# A nanobody against an N-acetyltransferase domain

The starting design was a nanobody that rested its three binding loops, the CDRs, on the helices and loops of an N-acetyltransferase domain-containing protein from Halomonadaceae.

Target sequence: MIEVEAGQRRDDCVAMMCAEVYGHDAGLAPLITYAAAVGALLPNLAARVVALAEGDRLRSVAMLVLEEQGKGLALALLATPRPLRGRGHGRELVERLAASAAMRVTVDEPRREAFFATFGFTRWFDDPAAKGRRVGVNARSQAGSLDQLDSLVEIDEAAIIRTFKNDPVRFDRYKHDFVDGLARFPDYC

Starting nanobody: QVKLEESGGGSVQTGGSLRLTCAASGRTLGVYAVGWFRQAPGKEREFVSGISARGDSTGYADSVKGRFTISRDNAKNTVDLQMNSLKPEDTAIYYCAAVFFNSFPTDPNDYNYWGQGTQVTVSS

Backbone model:
């Protein structure tokens, strides 16, 4: 497991994760998440990109958001490239991450909850802000409720949308970088 | 939603000092750059000082360099502007503003959120 350093490869990892995590009907959500990560969270050291690697070749990637007090991490994005799926890469990355730090994950369906439970995410809390959303923590977390979890930096979707409306050139640049990053990503595998 | 509120304004004599505080609620400022702007009657809003989200970069308008100091305390979710050696031409409404993407731009139109402003009056 490696941390992916600042640069084009890290940004391209984020592009791939956003493309794989969101469905067809998500509208601008993949681009908004990409822009928030590469334009704010990662440069300001509020997030990190980590990968399962074999030599220089990436097998599965995740984005982690740092809790403000430094007590733990949130697993915000996780994706294994489609040609590499079914080989256990995603499971191995999660296993290593869960062993390394106190961690939370947010899920919106029982299948994902069951998946993470196999890695010691065995305490789950209902999210009062959204029906069907649950937050799970691993064995290293001391939290007994959502109120006991440290704060995370949230993505400011409204600010991103306003910036893109006021600066269409910047919007097009992020869109092109996202698409180009997706095209480049297989070269890293 | 970031809500910004300025405090610490008031009246002082030439040569005096004031400390302005920009306090944020709703979201942490930790990934927002912050700028201070001011607007005197009949004039456009102008850049005074800015600070990056991490606090490792600061900037000042030429008219305030050496007299004003910007700082931030992310644990308190505040940004302060210490204003020393005040002059009558510093009289204005002072606004804080925050931006999610950029380091502190000098163009007010590049900021996402604004406070309501606090009056600073410097008498001769």
């Amino acid at each position: 497991m490696i941390e992916v350093e600042a640069g084009q490869r890290r940004d391209d990892c984020v592009a791939m994760m956003c493309a794989e995590v969101y469905g067809h009907d998500a509208g601008l959500a993949p681009l908004i998440t990409y822009a928030a990560a590469v334009g704010a969270l990662l440069p300001n050291l509020a997030a990190r990109v980590v990968a399962l690697a074999e030599g220089d070749r990436l097998r599965s990637v995740a984005m982690l958001v740092l809790e403000e007090q430094g007590k733990g991490l949130a697993l915000a994005l996780l994706a294994t490239p489609r040609p590499l799926r079914g080989r256990g890469h995603g499971r191995e990355l999660v296993e290593r991450l869960a062993a390394s730090a106190a961690m939370r994950v947010t899920v919106d369906e029982p299948r994902r909850e069951a998946f993470f439970a196999t890695f010691g995410f065995t305490r789950w809390f209902d999210d009062p802000a959204a029906k069907g959303r649950r937050v799970g923590v691993n064995a290293r977390s001391q939290a007994g409720s959502l109120d006991q979890l440290d704060s995370l930096v949230e993505i400011d979707e409204a600010a991103i949308i306003r910036t893109f409306k006021n600066d269409p050139v910047r919007f097009d640049r992020y869109k092109h970088d996202f698409v180009d990053g997706l095209a480049r990503f297989p070269d890293y595998c | 939603q970031v809500k910004l509120e300025e405090s610490g304004g008031g009246s002082v004599q030439t040569g005096g000092s004031l400390r302005l505080t920009c306090a944020a609620s709703g979201r942490t400022l930790g990934v927002y750059a912050v700028g201070w702007f001011r607007q005197a009657p009949g004039k456009e809003r102008e850049f005074v000082s800015g600070i990056s989200a991490r606090g490792d970069s600061t900037g000042y308008a030429d008219s305030v360099k050496g007299r004003f100091t910007i700082s931030r305390d992310n644990a308190k979710n505040t940004v302060d502007l210490q204003m020393n050696s005040l002059k009558p031409e510093d009289t204005a409404i002072y606004y804080c503003a925050a931006v999610f993407f950029n380091s502190f731009p000098t163009d007010p139109n590049d900021y996402n959120y604004w406070g309501q402003g606090t009056q600073v009056t410097v008498s001769s």

Numbering is sequential along each chain, with no antibody scheme applied. The binder's CDR1 lay along target residues 153 to 156 and reached Glu68, while CDR2 touched the target's Asn44 and Leu45. CDR3 set two phenylalanines against the target's helices.

None of these binders was made or assayed, so every structure and binding effect is a prediction. Each mutant was built from the parent sequence, meaning the best design up to that point. All substitutions were in the binder.

## CDR3 and the target helices

The first mutant changed tyrosine 32 to lysine, phenylalanine 100 to valine, phenylalanine 101 to isoleucine and asparagine 102 to tyrosine. Tyr32 had hydrogen-bonded to target Asp156, the phenylalanines had covered target residues including Ala40 and Ile160, and Asn102 had no steady partner. The predicted effect was strongly negative. No reliable pose emerged, so the cause could not be located.

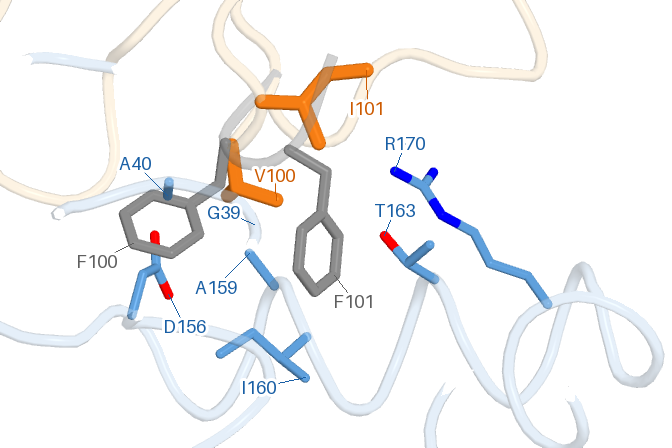
Phenylalanine 100 to valine and phenylalanine 101 to isoleucine, overlaid on the parent pose, with old side chains gray, new ones orange and target residues such as Ala40 and Ile160 blue. The close-ups each come from a single predicted structure, whose polar contacts are dashed; the text counts only contacts that most of the models share.

Next came phenylalanine 101 to aspartate alone. The ring had packed against the target's Gly39, Ile160, Thr163, Phe164, Arg170 and Tyr174. This mutant ranked lower. Asp101 formed a salt bridge with Arg170, but binder Tyr32 lost its hydrogen bond to target Asp156. In this setting, one charge pair apparently could not replace the broad packing.

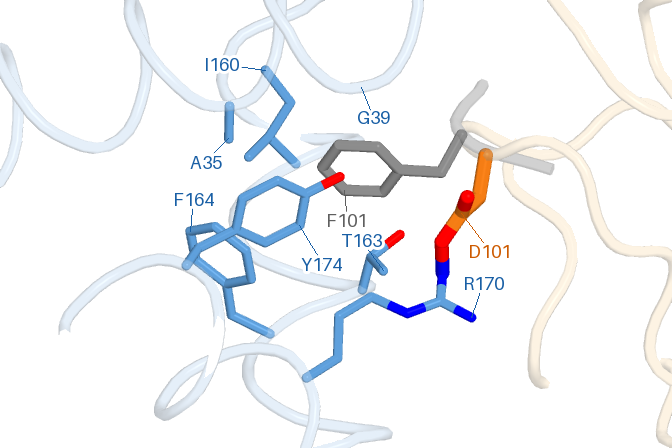
Phenylalanine 101 to aspartate, near target Ile160, Arg170 and Tyr174.

## CDR1, CDR2 and the loop around target Leu45

Glycine 30 to arginine altered a CDR1 position that had no stable contact. The mutant outperformed the parent sequence in silico and replaced it. Arg30 hydrogen-bonded to the backbone of target Leu45. Its long side chain probably helped by spanning a gap without sacrificing an existing contact.

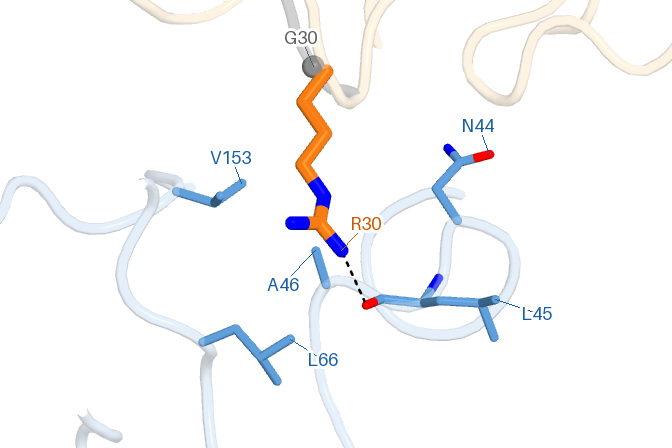
Glycine 30 to arginine, beside target Asn44, Leu45 and Val153.

The following mutant combined valine 31 to alanine, arginine 54 to lysine, asparagine 109 to aspartate and tyrosine 113 to histidine. The old residues had contacted the target at Val153, Asn44 and Leu45, Asn166, and Asp156, respectively. It ranked lower. The hydrogen bonds at 109 and 113 survived, but Ala31 only grazed the target, Lys54 kept just Leu45, and binder Arg27 lost its salt bridge to target Glu154. Thinner packing may have been responsible.

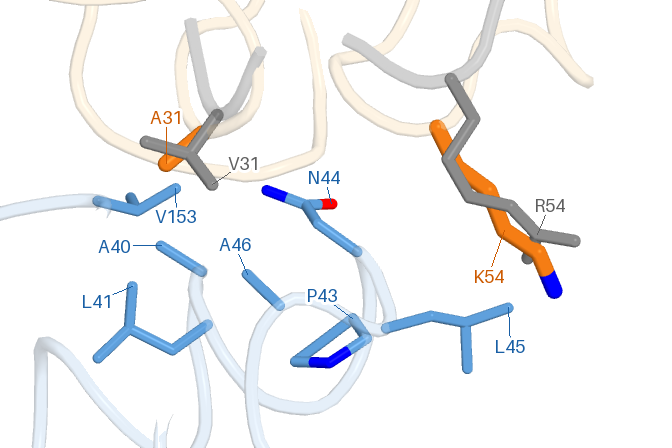
Valine 31 to alanine and arginine 54 to lysine, near target Asn44, Leu45 and Val153.

## CDR3 near target Arg162 and Arg170

Asparagine 112 to aspartate put a charge on a residue that had hydrogen-bonded with the target's Ala159, Arg162 and Thr163. The predicted effect was negative. Asp112 made a salt bridge with Arg162, which also gained backbone hydrogen bonds with binder Asn109 and Asp110. However, the old bonds at 112 disappeared, as did Asn109's bond to target Asn166. Here the exchange seemingly did not pay.

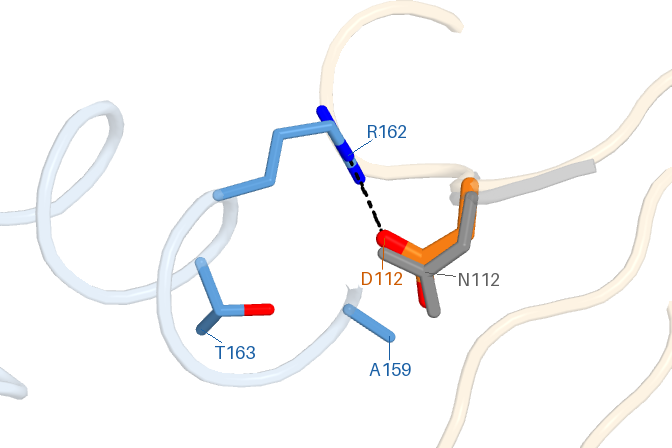
Asparagine 112 to aspartate, with target Ala159, Arg162 and Thr163.

Phenylalanine 101 to aspartate was then tried in the Arg30 parent sequence, where the ring touched target Gly39, Thr163, Arg170 and Tyr174. It underperformed badly in silico. The Arg170 salt bridge formed again, while binder Tyr32 let go of target Asp156, suggesting that the disturbance extended into CDR1.

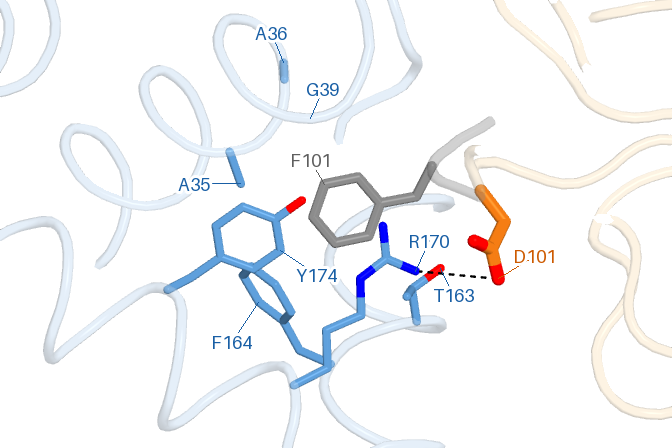
Phenylalanine 101 to aspartate, among target Gly39, Thr163, Arg170 and Tyr174.

Another mutant carried arginine 54 to tyrosine, phenylalanine 100 to alanine, phenylalanine 101 to tryptophan and asparagine 112 to glutamate. These positions had contacted the target's Leu45 loop and its helices, with Phe100 reaching Ala36, Ala40, Ile155 and Ile160. It ranked far lower and had no dependable pose. Removing the ring at 100 was one plausible cause among several.

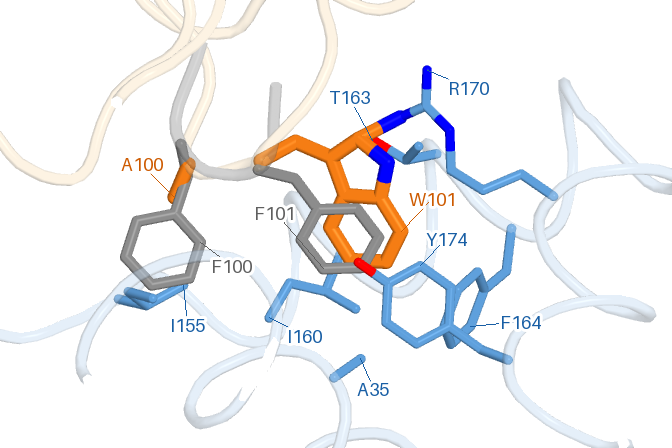
Phenylalanine 100 to alanine and phenylalanine 101 to tryptophan, near target Ile155, Ile160 and Tyr174.

## Around target Pro43 and Asn44

Threonine 28 to lysine, arginine 30 to serine, alanine 53 to tryptophan and asparagine 102 to aspartate came together. On the target, Thr28 had touched Glu68, Arg30 had bonded to Leu45 and Ala53 had brushed Asn44; Asn102 had been free. The predicted effect was sharply negative. Lys28 gained a salt bridge with Glu68 and Trp53 packed against target Ala40, Leu41 and Asn44, while Ser30 and Asp102 held nothing steadily. Losing Arg30 may have contributed, but the contacts did not explain so large a drop.

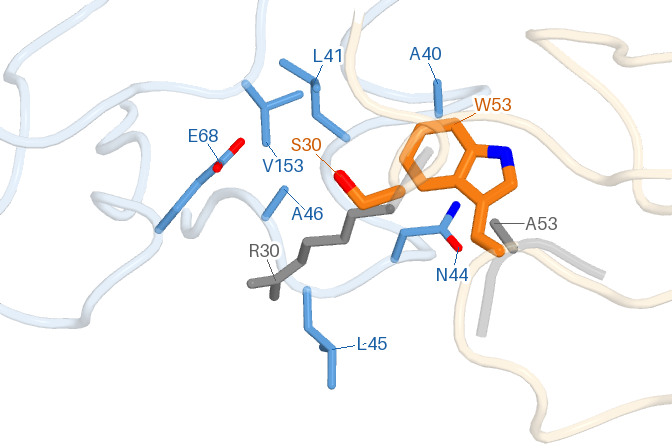
Arginine 30 to serine and alanine 53 to tryptophan, near target Ala40, Asn44 and Leu45.

Asparagine 102 to threonine changed that unengaged CDR3 residue by itself. The mutant ranked about level with the parent sequence, which was retained. Thr102 packed against target Pro43, a contact apparently too modest to matter alone.

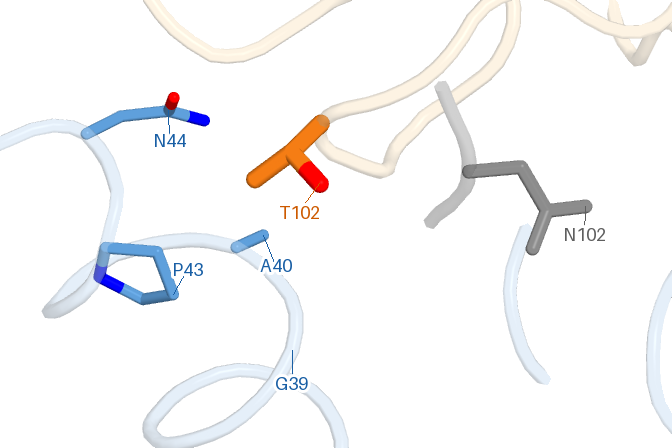
Asparagine 102 to threonine, with the parent overlaid on the new pose, beside target Pro43 and Asn44.

Valine 31 to serine replaced a side chain that had packed on target Val153. This mutant underperformed in silico. Ser31 only skimmed the surface, and binder residues 109 and 112 lost backbone hydrogen bonds to the target. A small polar group probably filled this largely nonpolar spot less well than valine.

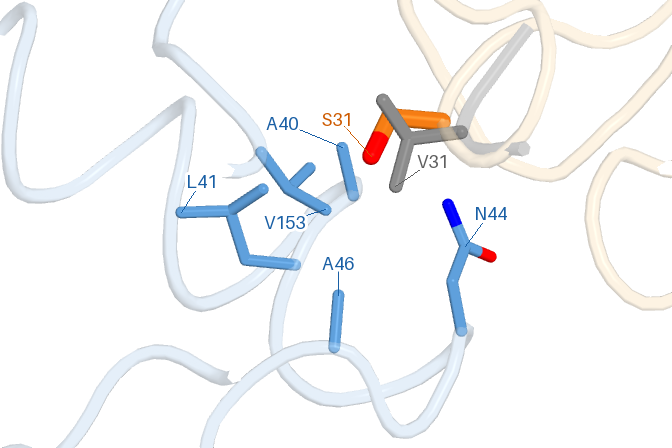
Valine 31 to serine, among target Ala40, Leu41 and Val153.

## Along the length of CDR3

One mutant joined phenylalanine 101 to valine, asparagine 102 to tyrosine, tyrosine 111 to phenylalanine and tyrosine 113 to tryptophan. Phe101 had lain against target Arg170 and its neighbors, Tyr113 had hydrogen-bonded to target Asp156, and the other two had no regular partners. It ranked much lower, with no trustworthy pose. Disturbing both contact sites at once may have unseated the loop.

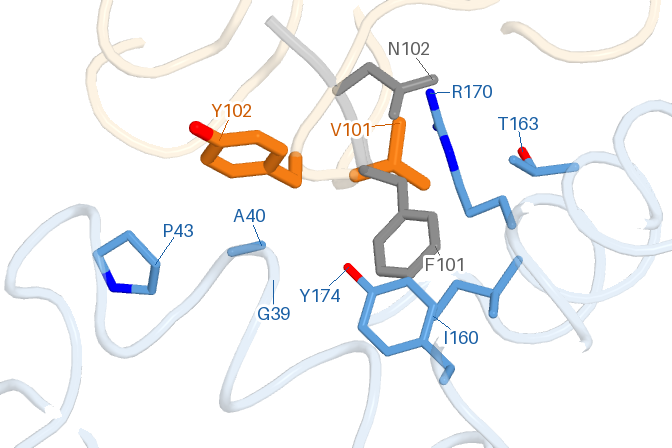
Phenylalanine 101 to valine and asparagine 102 to tyrosine, near target Pro43, Arg170 and Tyr174.

The next brought together phenylalanine 101 to aspartate, asparagine 102 to threonine, proline 105 to serine and asparagine 112 to aspartate. Phe101 had packed by target Arg170 and Asn112 had bonded around target Arg162, while Asn102 and Pro105 had no lasting contacts. The predicted effect was positive, and this became the parent sequence.

Asp101 paired with Arg170 and added a backbone hydrogen bond with target Asn44. Asp112 paired with Arg162, Thr102 touched target Pro43, and Ser105 remained free. This time binder Tyr32 kept its bond to target Asp156. Separately, each aspartate had ranked lower and the threonine had been neutral, so the gain seemed to depend on context. Removing the proline might have let the loop adjust, but that substitution was never isolated.

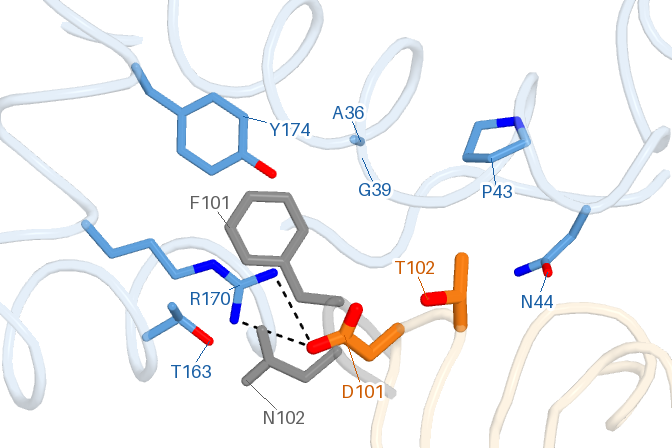
Phenylalanine 101 to aspartate and asparagine 102 to threonine, with target Pro43, Asn44 and Arg170.

## Target residues 153 to 156 and the neighboring helices

Threonine 28 to phenylalanine, arginine 30 to leucine, tyrosine 32 to arginine and tyrosine 113 to phenylalanine followed. Thr28 and Arg30 now packed on target Val153, and both tyrosines hydrogen-bonded to target Asp156. The mutant ranked far below the new parent sequence and could not be placed reliably. Losing both hydroxyl groups around Asp156 was a possible reason.

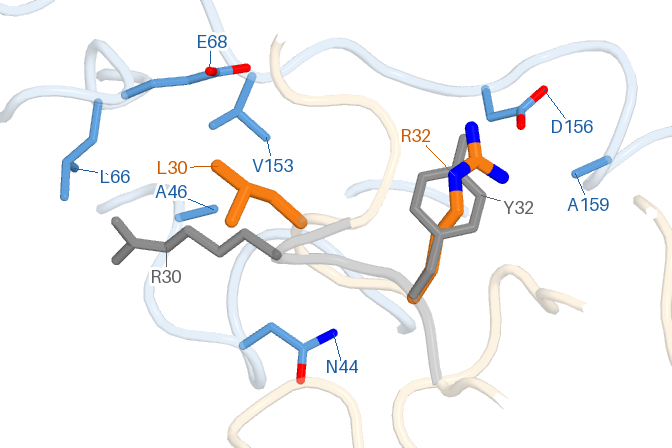
Arginine 30 to leucine and tyrosine 32 to arginine, overlaid on the parent pose near target Val153 and Asp156.

A further mutant had valine 31 to threonine, aspartate 101 to glutamate, threonine 102 to isoleucine and aspartate 112 to serine. The old residues had met the target's Val153, Arg170, Pro43 and Arg162, in that order. It underperformed severely in silico, leaving the pose uncertain. Lengthening one acidic side chain and removing the other may have upset both salt bridges.

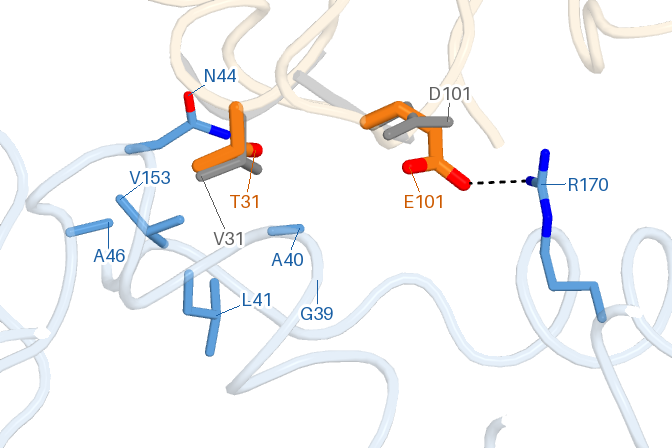
Valine 31 to threonine and aspartate 101 to glutamate, near target Asn44, Val153 and Arg170.

Threonine 28 to arginine was combined with phenylalanine 100 to alanine, tyrosine 111 to glutamine and aspartate 112 to tyrosine. Thr28 had touched target Glu68 and Val153, and Phe100 had nestled between the helices. Tyr111 had grazed target Arg162, the salt-bridge partner of Asp112. The predicted effect was heavily negative, and no convincing pose was found. Losing the ring and the charge together probably weakened CDR3's modelled hold.

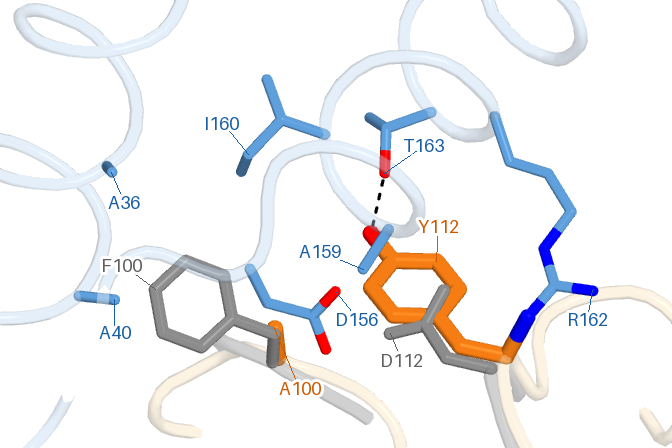
Phenylalanine 100 to alanine and aspartate 112 to tyrosine, near target Ala40, Ile160 and Arg162.

Threonine 28 to asparagine, valine 31 to serine, arginine 54 to phenylalanine and phenylalanine 100 to leucine were also tried together. The first two had packed on target Val153, Arg54 on target Asn44 and Leu45, and Phe100 on the helices. This mutant ranked far lower, without a settled pose. Ser31 had already been unfavorable alone, so the drop could not be pinned on Leu100.

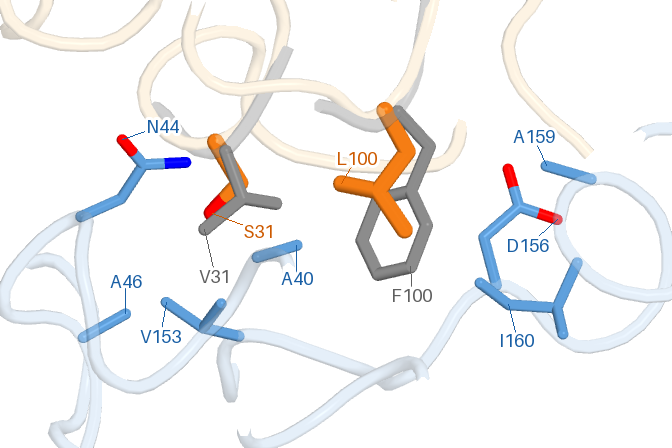
Phenylalanine 100 to leucine and valine 31 to serine, overlaid on the parent pose near target Ala40, Val153 and Ile160.

## The whole interface

The best design carried glycine 30 to arginine, phenylalanine 101 to aspartate, asparagine 102 to threonine, proline 105 to serine and asparagine 112 to aspartate. It ranked far higher than the start, and its interface was predicted with confidence.

Final nanobody: QVKLEESGGGSVQTGGSLRLTCAASGRTLRVYAVGWFRQAPGKEREFVSGISARGDSTGYADSVKGRFTISRDNAKNTVDLQMNSLKPEDTAIYYCAAVFDTSFSTDPNDYDYWGQGTQVTVSS

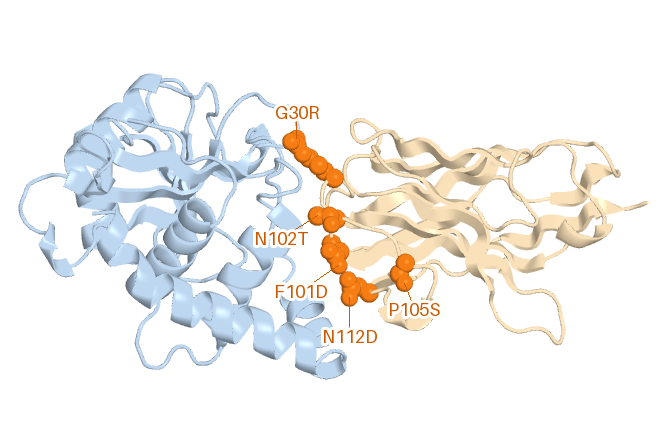
The final complex, with the target pale blue, the binder pale orange and the side chains that differ from the start as orange spheres.

The predictions favored a nonpolar center with polar partners around it. Binder Phe100 covered the target's Ala36, Ala40, Leu41, Ile155, Ala159 and Ile160, and every mutant lacking it fared far worse, though all had other substitutions. Target Val153 suited a compact hydrophobic residue such as binder Val31, and target Asp156 took hydrogen bonds from binder Tyr32 and Tyr113. Arginine outranked glycine at binder position 30, although its contact moved from Leu45 to Val153 on the target.

Aspartates at binder positions 101 and 112, facing target Arg170 and Arg162, were favored only in the combination that included Thr102 and Ser105. The predictions argued against adding either aspartate alone, shrinking Val31, or replacing Phe100 or the two tyrosines along with other contact residues.